User: The target is a hemerythrin-like domain-containing protein from Streptosporangiales: MTDGQRLVAWGDELVKLHDGFRRDLAALRESRLEAADLRTHCLAFCDALHLHHEGEDGALFPHLGTEHPELAAALARLRAEHQVVARLMNEIRTCLAAGDGVRAELDRLATELEAHLDYEEEQLVPILNRMRTLPEGV

The starting nanobody, numbered sequentially rather than by an antibody scheme, is: QVQLVESGGALVQPGGSLRLSCAASGFHISYAESRWYRQAPGKEREWVAGMNSLFGKPSYEDSVKGRFTISRDDARNTVYLQMNSLKPEDTAVYYCNVYIRSDYWGQGTQVTVSS

In silico complex, binder last:
């Protein structure tokens, strides 16, 4: 059935975006880049992930909390996990500024981010796929 | 290092169409807010169109709504601006902008709409 008013599965779009983060983090951990390029790509990755979480915390999650009060506990956990991820990204930035290796920090970030993305997708994708439109600001 | 290269600027007649491209390297464009700006001679640079980083929802300056379309091809890491029904007042250098934590700019591509 084709409905001209619903053309986008927003949960599937979120998964596509998250898969990009998964792939980029895996590439950073494999150390395929020269040291200077690795630093540049790590900082860009952290900035991109920060911006993504700002969009969720500032726009998407407030909207979902209003429309779906049953998600309150899940959204609170997701916001808390964003703080854990932010702390790990700051550790990476500190290591890079000192000229240190970041392998252990990238591994810790990968563990936390994978669990976070899996939980977020489990909780939000079914709901996002049922939404007809997105709110302003997302 | 993030690099942005615009192309597609040309001389066209009023009512014509152009498609601008902005090829990005050094980062996945899907992670960033992507924007187009333009600057006409003697004027300040002004925002034209953007795509948010979360779901890429497009937005437009009022004077271009319905005529311009921003889009993104993630496989090619490229942002586009489709410009239809061009007017002489659209004459400007068009700049690609990517925002992640700071702004990254291309060199610009000249669009001239002349009768």
């Amino acid at each position: 059935m084709t409905d001209g008013q619903r053309l986008v599965a927003w949960g599937d779009e979120l998964v596509k975006l998250h898969d990009g983060f998964r792939r980029d983090l895996a590439a950073l951990r494999e150390s395929r880049l020269e040291a200077a390029d690795l630093r540049t790509h790590c900082l860009a990755f952290c900035d991109a992930l920060h911006l993504h979480h700002e969009g969720e915390d500032g726009a998407l999650f407030p909207h979902l909390g209003t429309e779906h009060p049953e998600l309150a506990a899940a959204l609170a956990r997701l916001r808390a996990e964003h703080q854990v991820v932010a702390r790990l990204m700051n550790e990476i930035r500190t290591c890079l500024a000192a000229g240190d290796g970041v392998r252990a920090e990238l591994d810790r970030l990968a563990t936390e981010l994978e669990a976070h993305l899996d939980y977020e997708e489990e909780q939000l994708v079914p709901i996002l796929n049922r939404m007809r439109t997105l709110p302003e600001g997302v | 290092q993030v690099q942005l290269v615009e192309s597609g600027g040309a001389l066209v007649q009023p009512g014509g169409s152009l498609r601008l491209s902005c090829a990005a390297s050094g980062f996945h464009i899907s992670y960033a807010e992507s924007r187009w700006y333009r600057q006409a001679p003697g004027k300040e640079r002004e925002w034209v169109a953007g795509m948010n980083s979360l779901f890429g929802k497009p937005s437009y300056e009022d004077s271009v709504k319905g005529r311009f379309t921003i889009s993104r091809d993630d496989a090619r890491n490229t942002v586009y601006l489709q410009m239809n029904s061009l007017k002489p007042e659209d004459t400007a250098v068009y700049y690609c902008n990517v925002y992640i934590r700071s702004d990254y700019w291309g060199q610009g591509t000249q669009v001239t709409v002349s009768s």

Where does it sit?

Model: Across target helices carrying W10, L17, F21, D24, D47, L51 and L60, and a loop stretch from L134 to V138. All structures and outcomes here come from a structural model, so they are likely but untested.

User: The first round is I100F, in CDR3. What happens?

Model: I100 rests against the target's D47 and A48. With phenylalanine, predicted affinity falls. The model cannot place the nanobody reliably, perhaps because the ring is too bulky for this helix face.

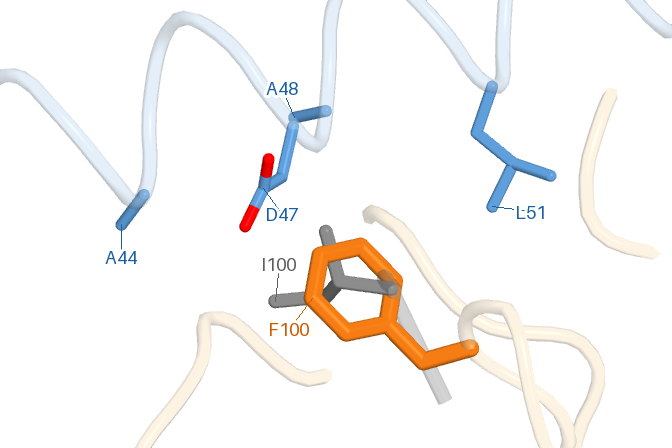
I100F beside the target's D47, A48 and L51, with the old side chain gray, the new one orange and target residues blue. Throughout, dashed lines are the polar contacts of just the one model drawn; the text follows the consensus of the predictions, so the two can differ.

User: What about L54N+R101S?

Model: L54, in CDR2, touches the target's L60 and V138, while R101, in CDR3, forms a salt bridge with target D47 and lies near target R93. The pair comes out behind in the prediction. The pose is uncertain, and this round cannot separate the two swaps.

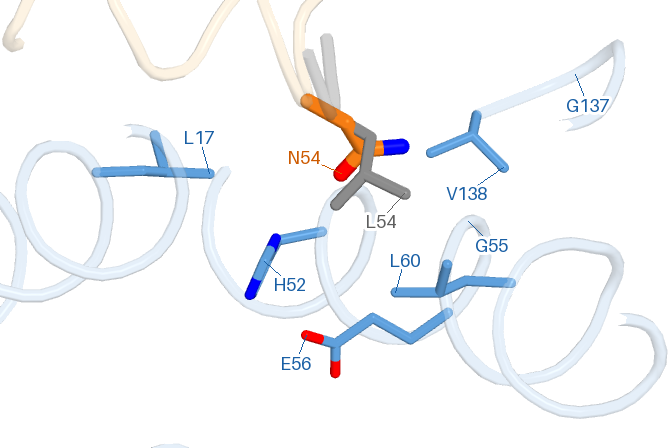
L54N near the target's H52, L60 and V138.

User: And H28K, in CDR1?

Model: H28 touches and hydrogen-bonds to the target's D24. Predicted affinity rises, so this becomes the working design. K28 makes a salt bridge with D24, probably because lysine holds a positive charge more dependably than histidine. The binder's Y99 also gains contact with target L51.

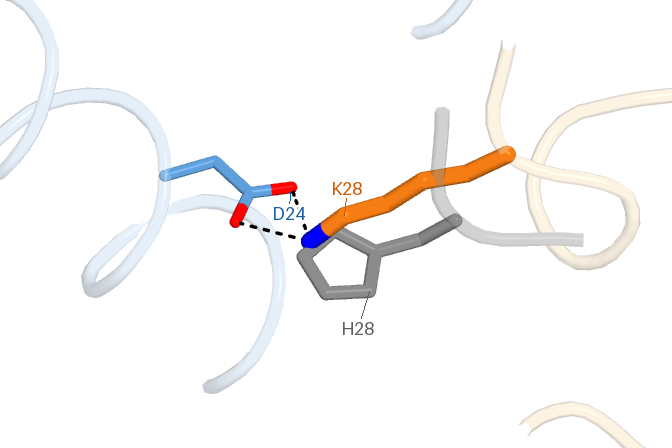
H28K and the target's D24.

User: How does L54D compare with that working design?

Model: Here L54 leans on the target's L60. The swap is predicted to be strongly deleterious. No dependable pose emerges; a carboxylate is probably unwelcome beside a hydrophobic side chain and near the target's acidic E56.

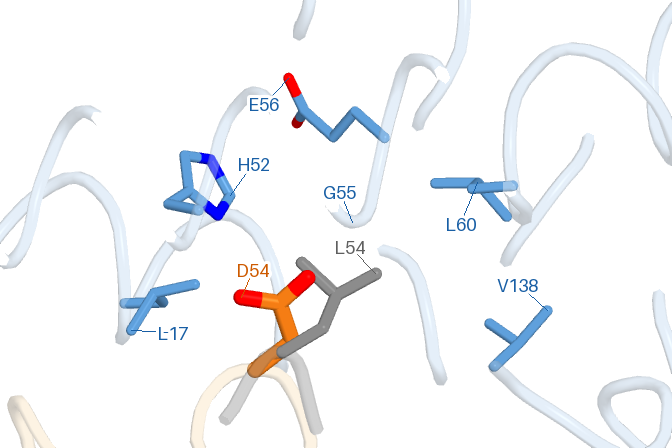
L54D among the target's H52, E56 and L60.

User: And L54N alone?

Model: The same leucine, against target L60, is replaced. The predicted effect is negative, though less so than with aspartate. N54 touches and hydrogen-bonds to the target's H52, which apparently does not repay the lost hydrophobic contact. Leucine stays.

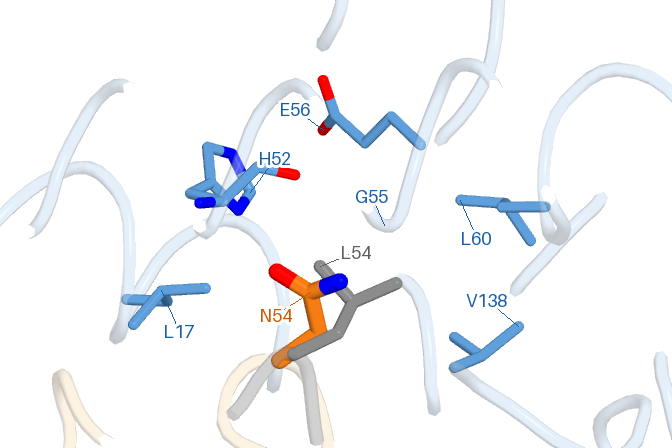
L54N with the target's H52 and L60.

User: What does Y31Q do in CDR1?

Model: Y31 lies against the target's F21, D24 and A48, and hydrogen-bonds to D24. Predicted affinity falls sharply. The model finds no settled arrangement. Glutamine can still hydrogen-bond, but it lacks the broad ring that this patch may need.

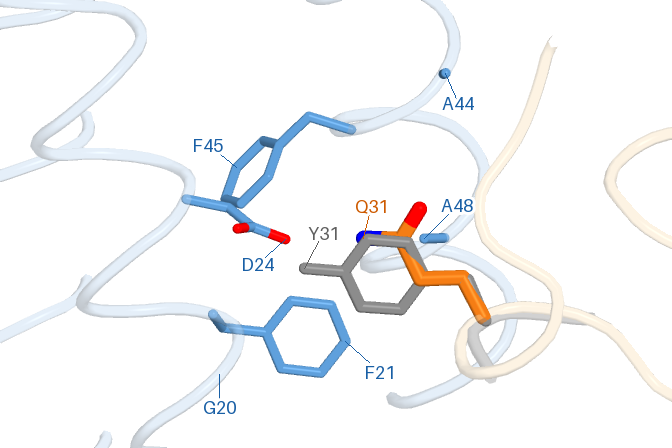
Y31Q, overlaid on the earlier design's pose, near the target's F21, D24 and A48.

User: Next is Y99L, in CDR3.

Model: Y99 touches the target's L51. Leucine is predicted to destabilize the complex. With the pose in doubt, I can only suggest that the shorter side chain covers L51 less well.

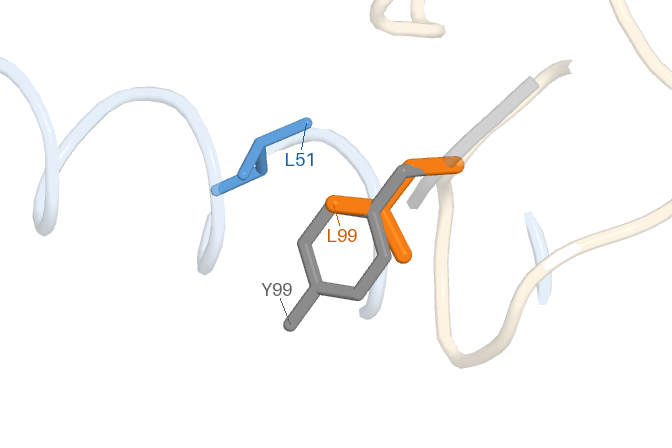
Y99L beside the target's L51.

User: How about Y31L?

Model: This replaces the tyrosine that contacts target F21, D24 and A48. It comes out far behind in the prediction, with no trustworthy placement. Leucine is hydrophobic but has neither a flat ring nor a hydroxyl, so hydrophobicity alone seems insufficient.

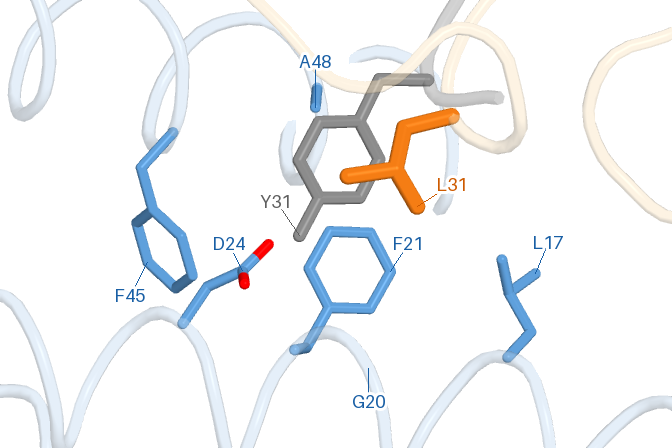
Y31L facing the target's F21, D24 and A48.

User: What happens with I100G?

Model: The isoleucine against target D47 and A48 is removed, and predicted affinity falls. G100 makes no lasting contact, and its neighbors lose theirs too: Y99 with target L51, and R101's salt bridge with target D47. Since phenylalanine also trails, a medium-sized branched side chain may fit best and help hold CDR3 in place.

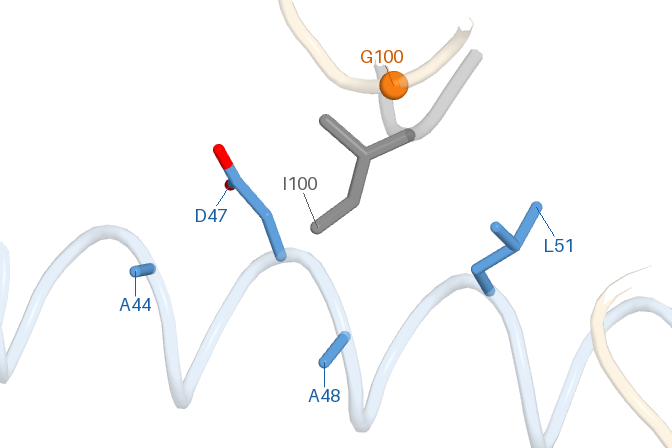
I100G opposite the target's D47, A48 and L51.

User: And N52D+R101G?

Model: N52, in CDR2, hydrogen-bonds to the backbone of target V138, and R101 pairs with target D47. The predicted effect is strongly negative, and the pose is unresolved. Aspartate loses asparagine's hydrogen-bond donor and glycine cannot form the salt bridge, so either could be responsible.

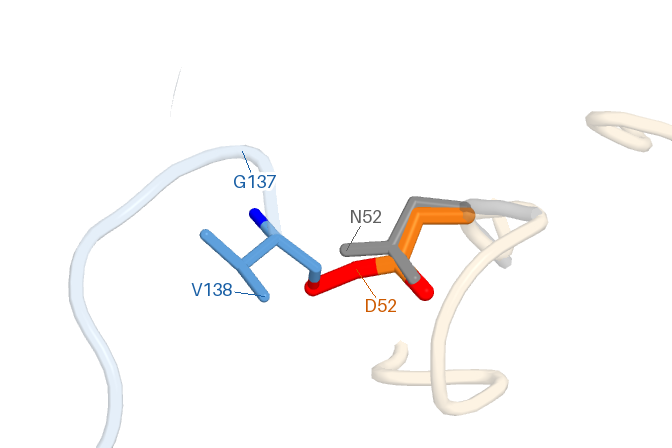
N52D near the target's G137 and V138.

User: What about Y31S+F55L?

Model: Y31 covers target F21, D24 and A48, while F55, in CDR2, nestles among target W10, E13, L14, L60, L134 and V138. Together the swaps are predicted to destabilize the complex severely. The model gives no firm pose. Shrinking both aromatics probably leaves two patches underfilled, but their shares are unknown.

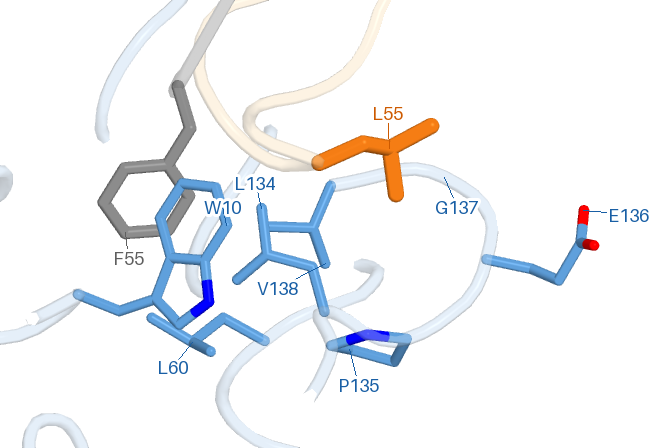
F55L, superimposed on the earlier design's pose, among the target's W10, L60, L134 and V138.

User: Then Y31D+I100K?

Model: Y31 contacts target F21, D24 and A48, and I100 contacts D47 and A48. Predicted affinity falls steeply, with no reliable placement. Aspartate could repel the target's D24, and both swaps bring charge to a partly hydrophobic surface. Neither is tested alone.

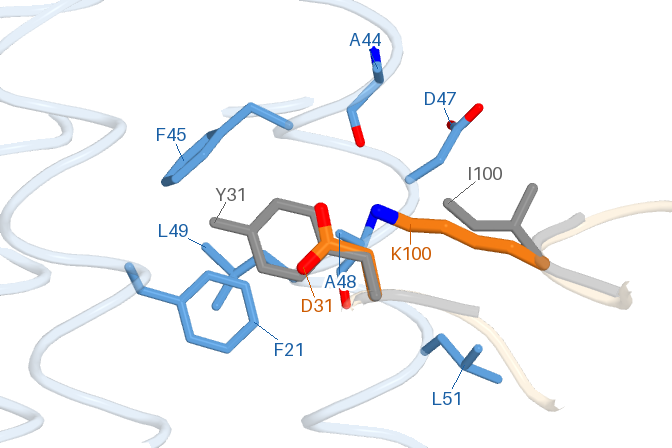
Y31D+I100K, laid over the earlier design's pose, near the target's F21, D47 and A48.

User: What does S30R do?

Model: S30, in CDR1, has no persistent contact with the target. Arginine is predicted to be beneficial and joins K28 in the working design. R30 reaches the target's L17, as Y31 now does too, and N52 moves its backbone hydrogen bond from target V138 to G137, which it also touches. The long side chain may help by covering more hydrophobic surface.

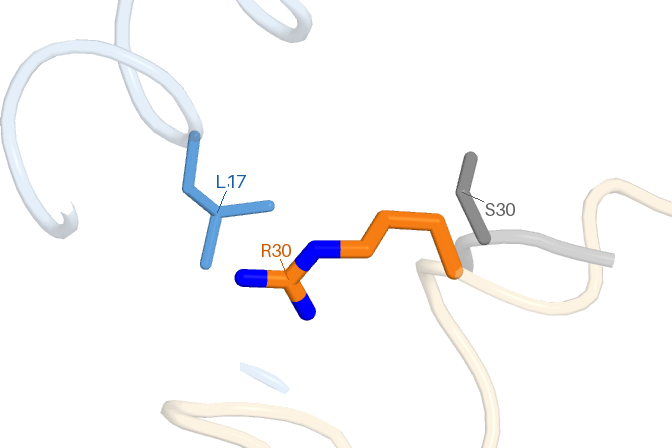
S30R and the target's L17.

User: How does G56L fare, in CDR2?

Model: G56 makes a backbone-to-backbone hydrogen bond with the target's V138. The prediction puts leucine far behind. L56 holds no stable contact, N52 returns from target G137 to V138, and R30 leaves target L17 and sits near the like-charged target R23. The loop may need a backbone shape that glycine adopts most easily.

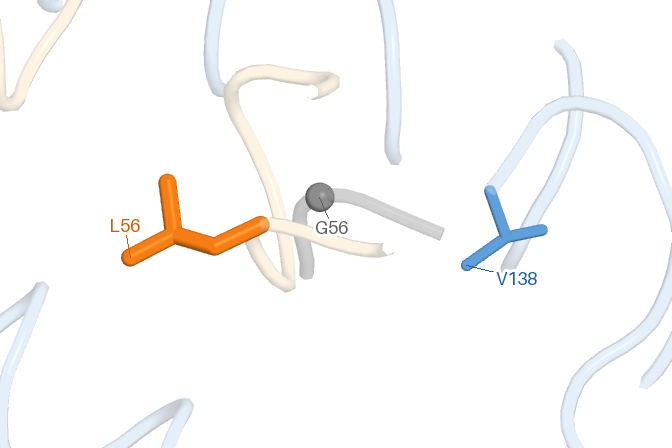
G56L beside the target's V138.

User: And F55Y+G56N?

Model: F55 fills the hollow around target W10, L14 and L134, and G56 bonds to the V138 backbone. This pair is predicted to be highly deleterious, and its placement is uncertain. A buried hydroxyl could be costly, but losing the glycine might explain the result by itself.

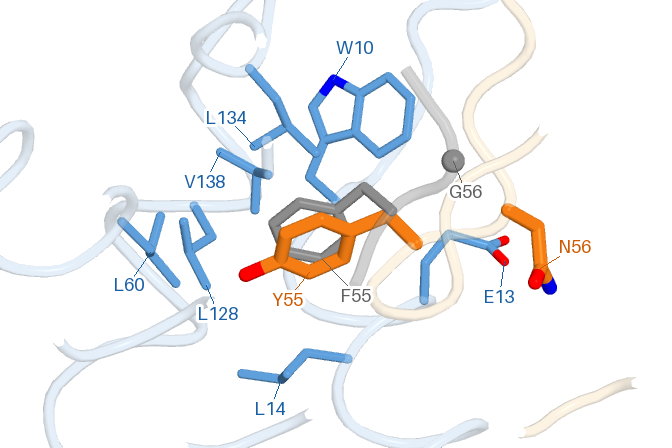
F55Y+G56N among the target's W10, L14, L134 and V138.

User: What about K57R+R101S?

Model: K57, in CDR2, hydrogen-bonds to the backbone of target L134. R101 has its salt bridge with target D47, but sits close to the positive target R93. The pair comes out ahead in the prediction, and both swaps enter the working design.

R57 lies against target W10 and L134 and hydrogen-bonds to the backbone of L134, P135 and V138. S101 keeps hold of D47 through a hydrogen bond. N52 shifts from G137 back to V138, and G56 loses its backbone bond. Arginine's extra donors may grip the loop better, and serine may relieve repulsion from R93, but neither can be credited separately.

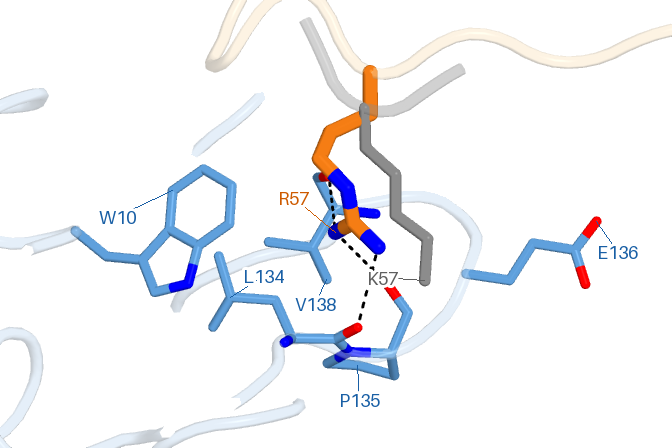
K57R with the target's W10, L134, P135 and V138.

User: How about G26S?

Model: G26, in CDR1, makes no regular contact with the target. The swap is predicted to be neutral. Serine makes none either, which probably explains it, and the working design keeps glycine.

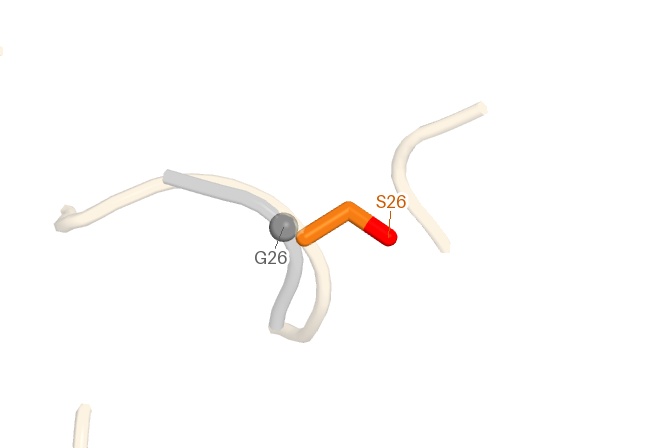
G26S, with no target residue close enough to be drawn.

User: And Y31I?

Model: Y31 now touches target L17, F21, D24 and A48, and hydrogen-bonds to D24 and the backbone of G20 and F21. Predicted affinity falls a long way. I31 retains only A48, and R57 loses its bond to the target's V138 backbone. As with the other replacements here, the likely problem is losing a ring and hydroxyl that work together.

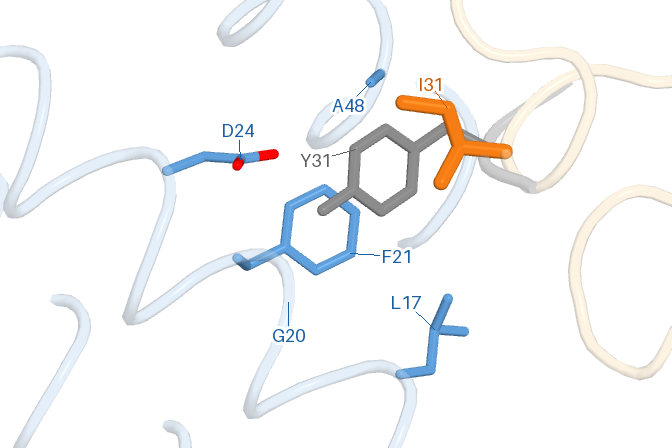
Y31I near the target's L17, F21, D24 and A48.

User: Which design is best overall?

Model: The one carrying H28K+S30R+K57R+R101S, which comes out far ahead of the start in the prediction and has a confidently modelled interface: QVQLVESGGALVQPGGSLRLSCAASGFKIRYAESRWYRQAPGKEREWVAGMNSLFGRPSYEDSVKGRFTISRDDARNTVYLQMNSLKPEDTAVYYCNVYISSDYWGQGTQVTVSS

In this complex R30 sits near the target's R23 and no longer touches L17, so the final contacts do not explain its benefit.

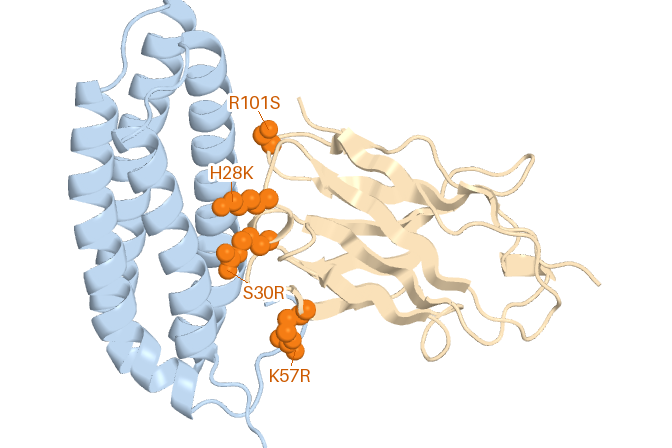
The whole final complex, target pale blue and binder pale orange, with side chains that differ from the start as orange spheres.

User: So what does this target want from a binder?

Model: The predictions favor tyrosine at binder position 31, spanning target L17, F21 and A48 while bonding to D24, with lysine at 28 pairing with that same aspartate. Arginine is preferred over serine at 30.

In CDR2, they favor hydrophobic L54 against target L60, glycine at 56, and hydrogen-bond donors N52 and R57 facing the target's loop backbone. F55 occupies the hollow by target W10 and L134, though it is never varied alone. In CDR3, they favor Y99 on target L51, medium-sized I100 over A48, and a partner for D47 at 101, where serine serves in combination with R57.

The predictions disfavor a nonaromatic residue at 31, a polar or especially acidic one at 54, a bulky one at 56, leucine at 99, and either a ring or no side chain at 100.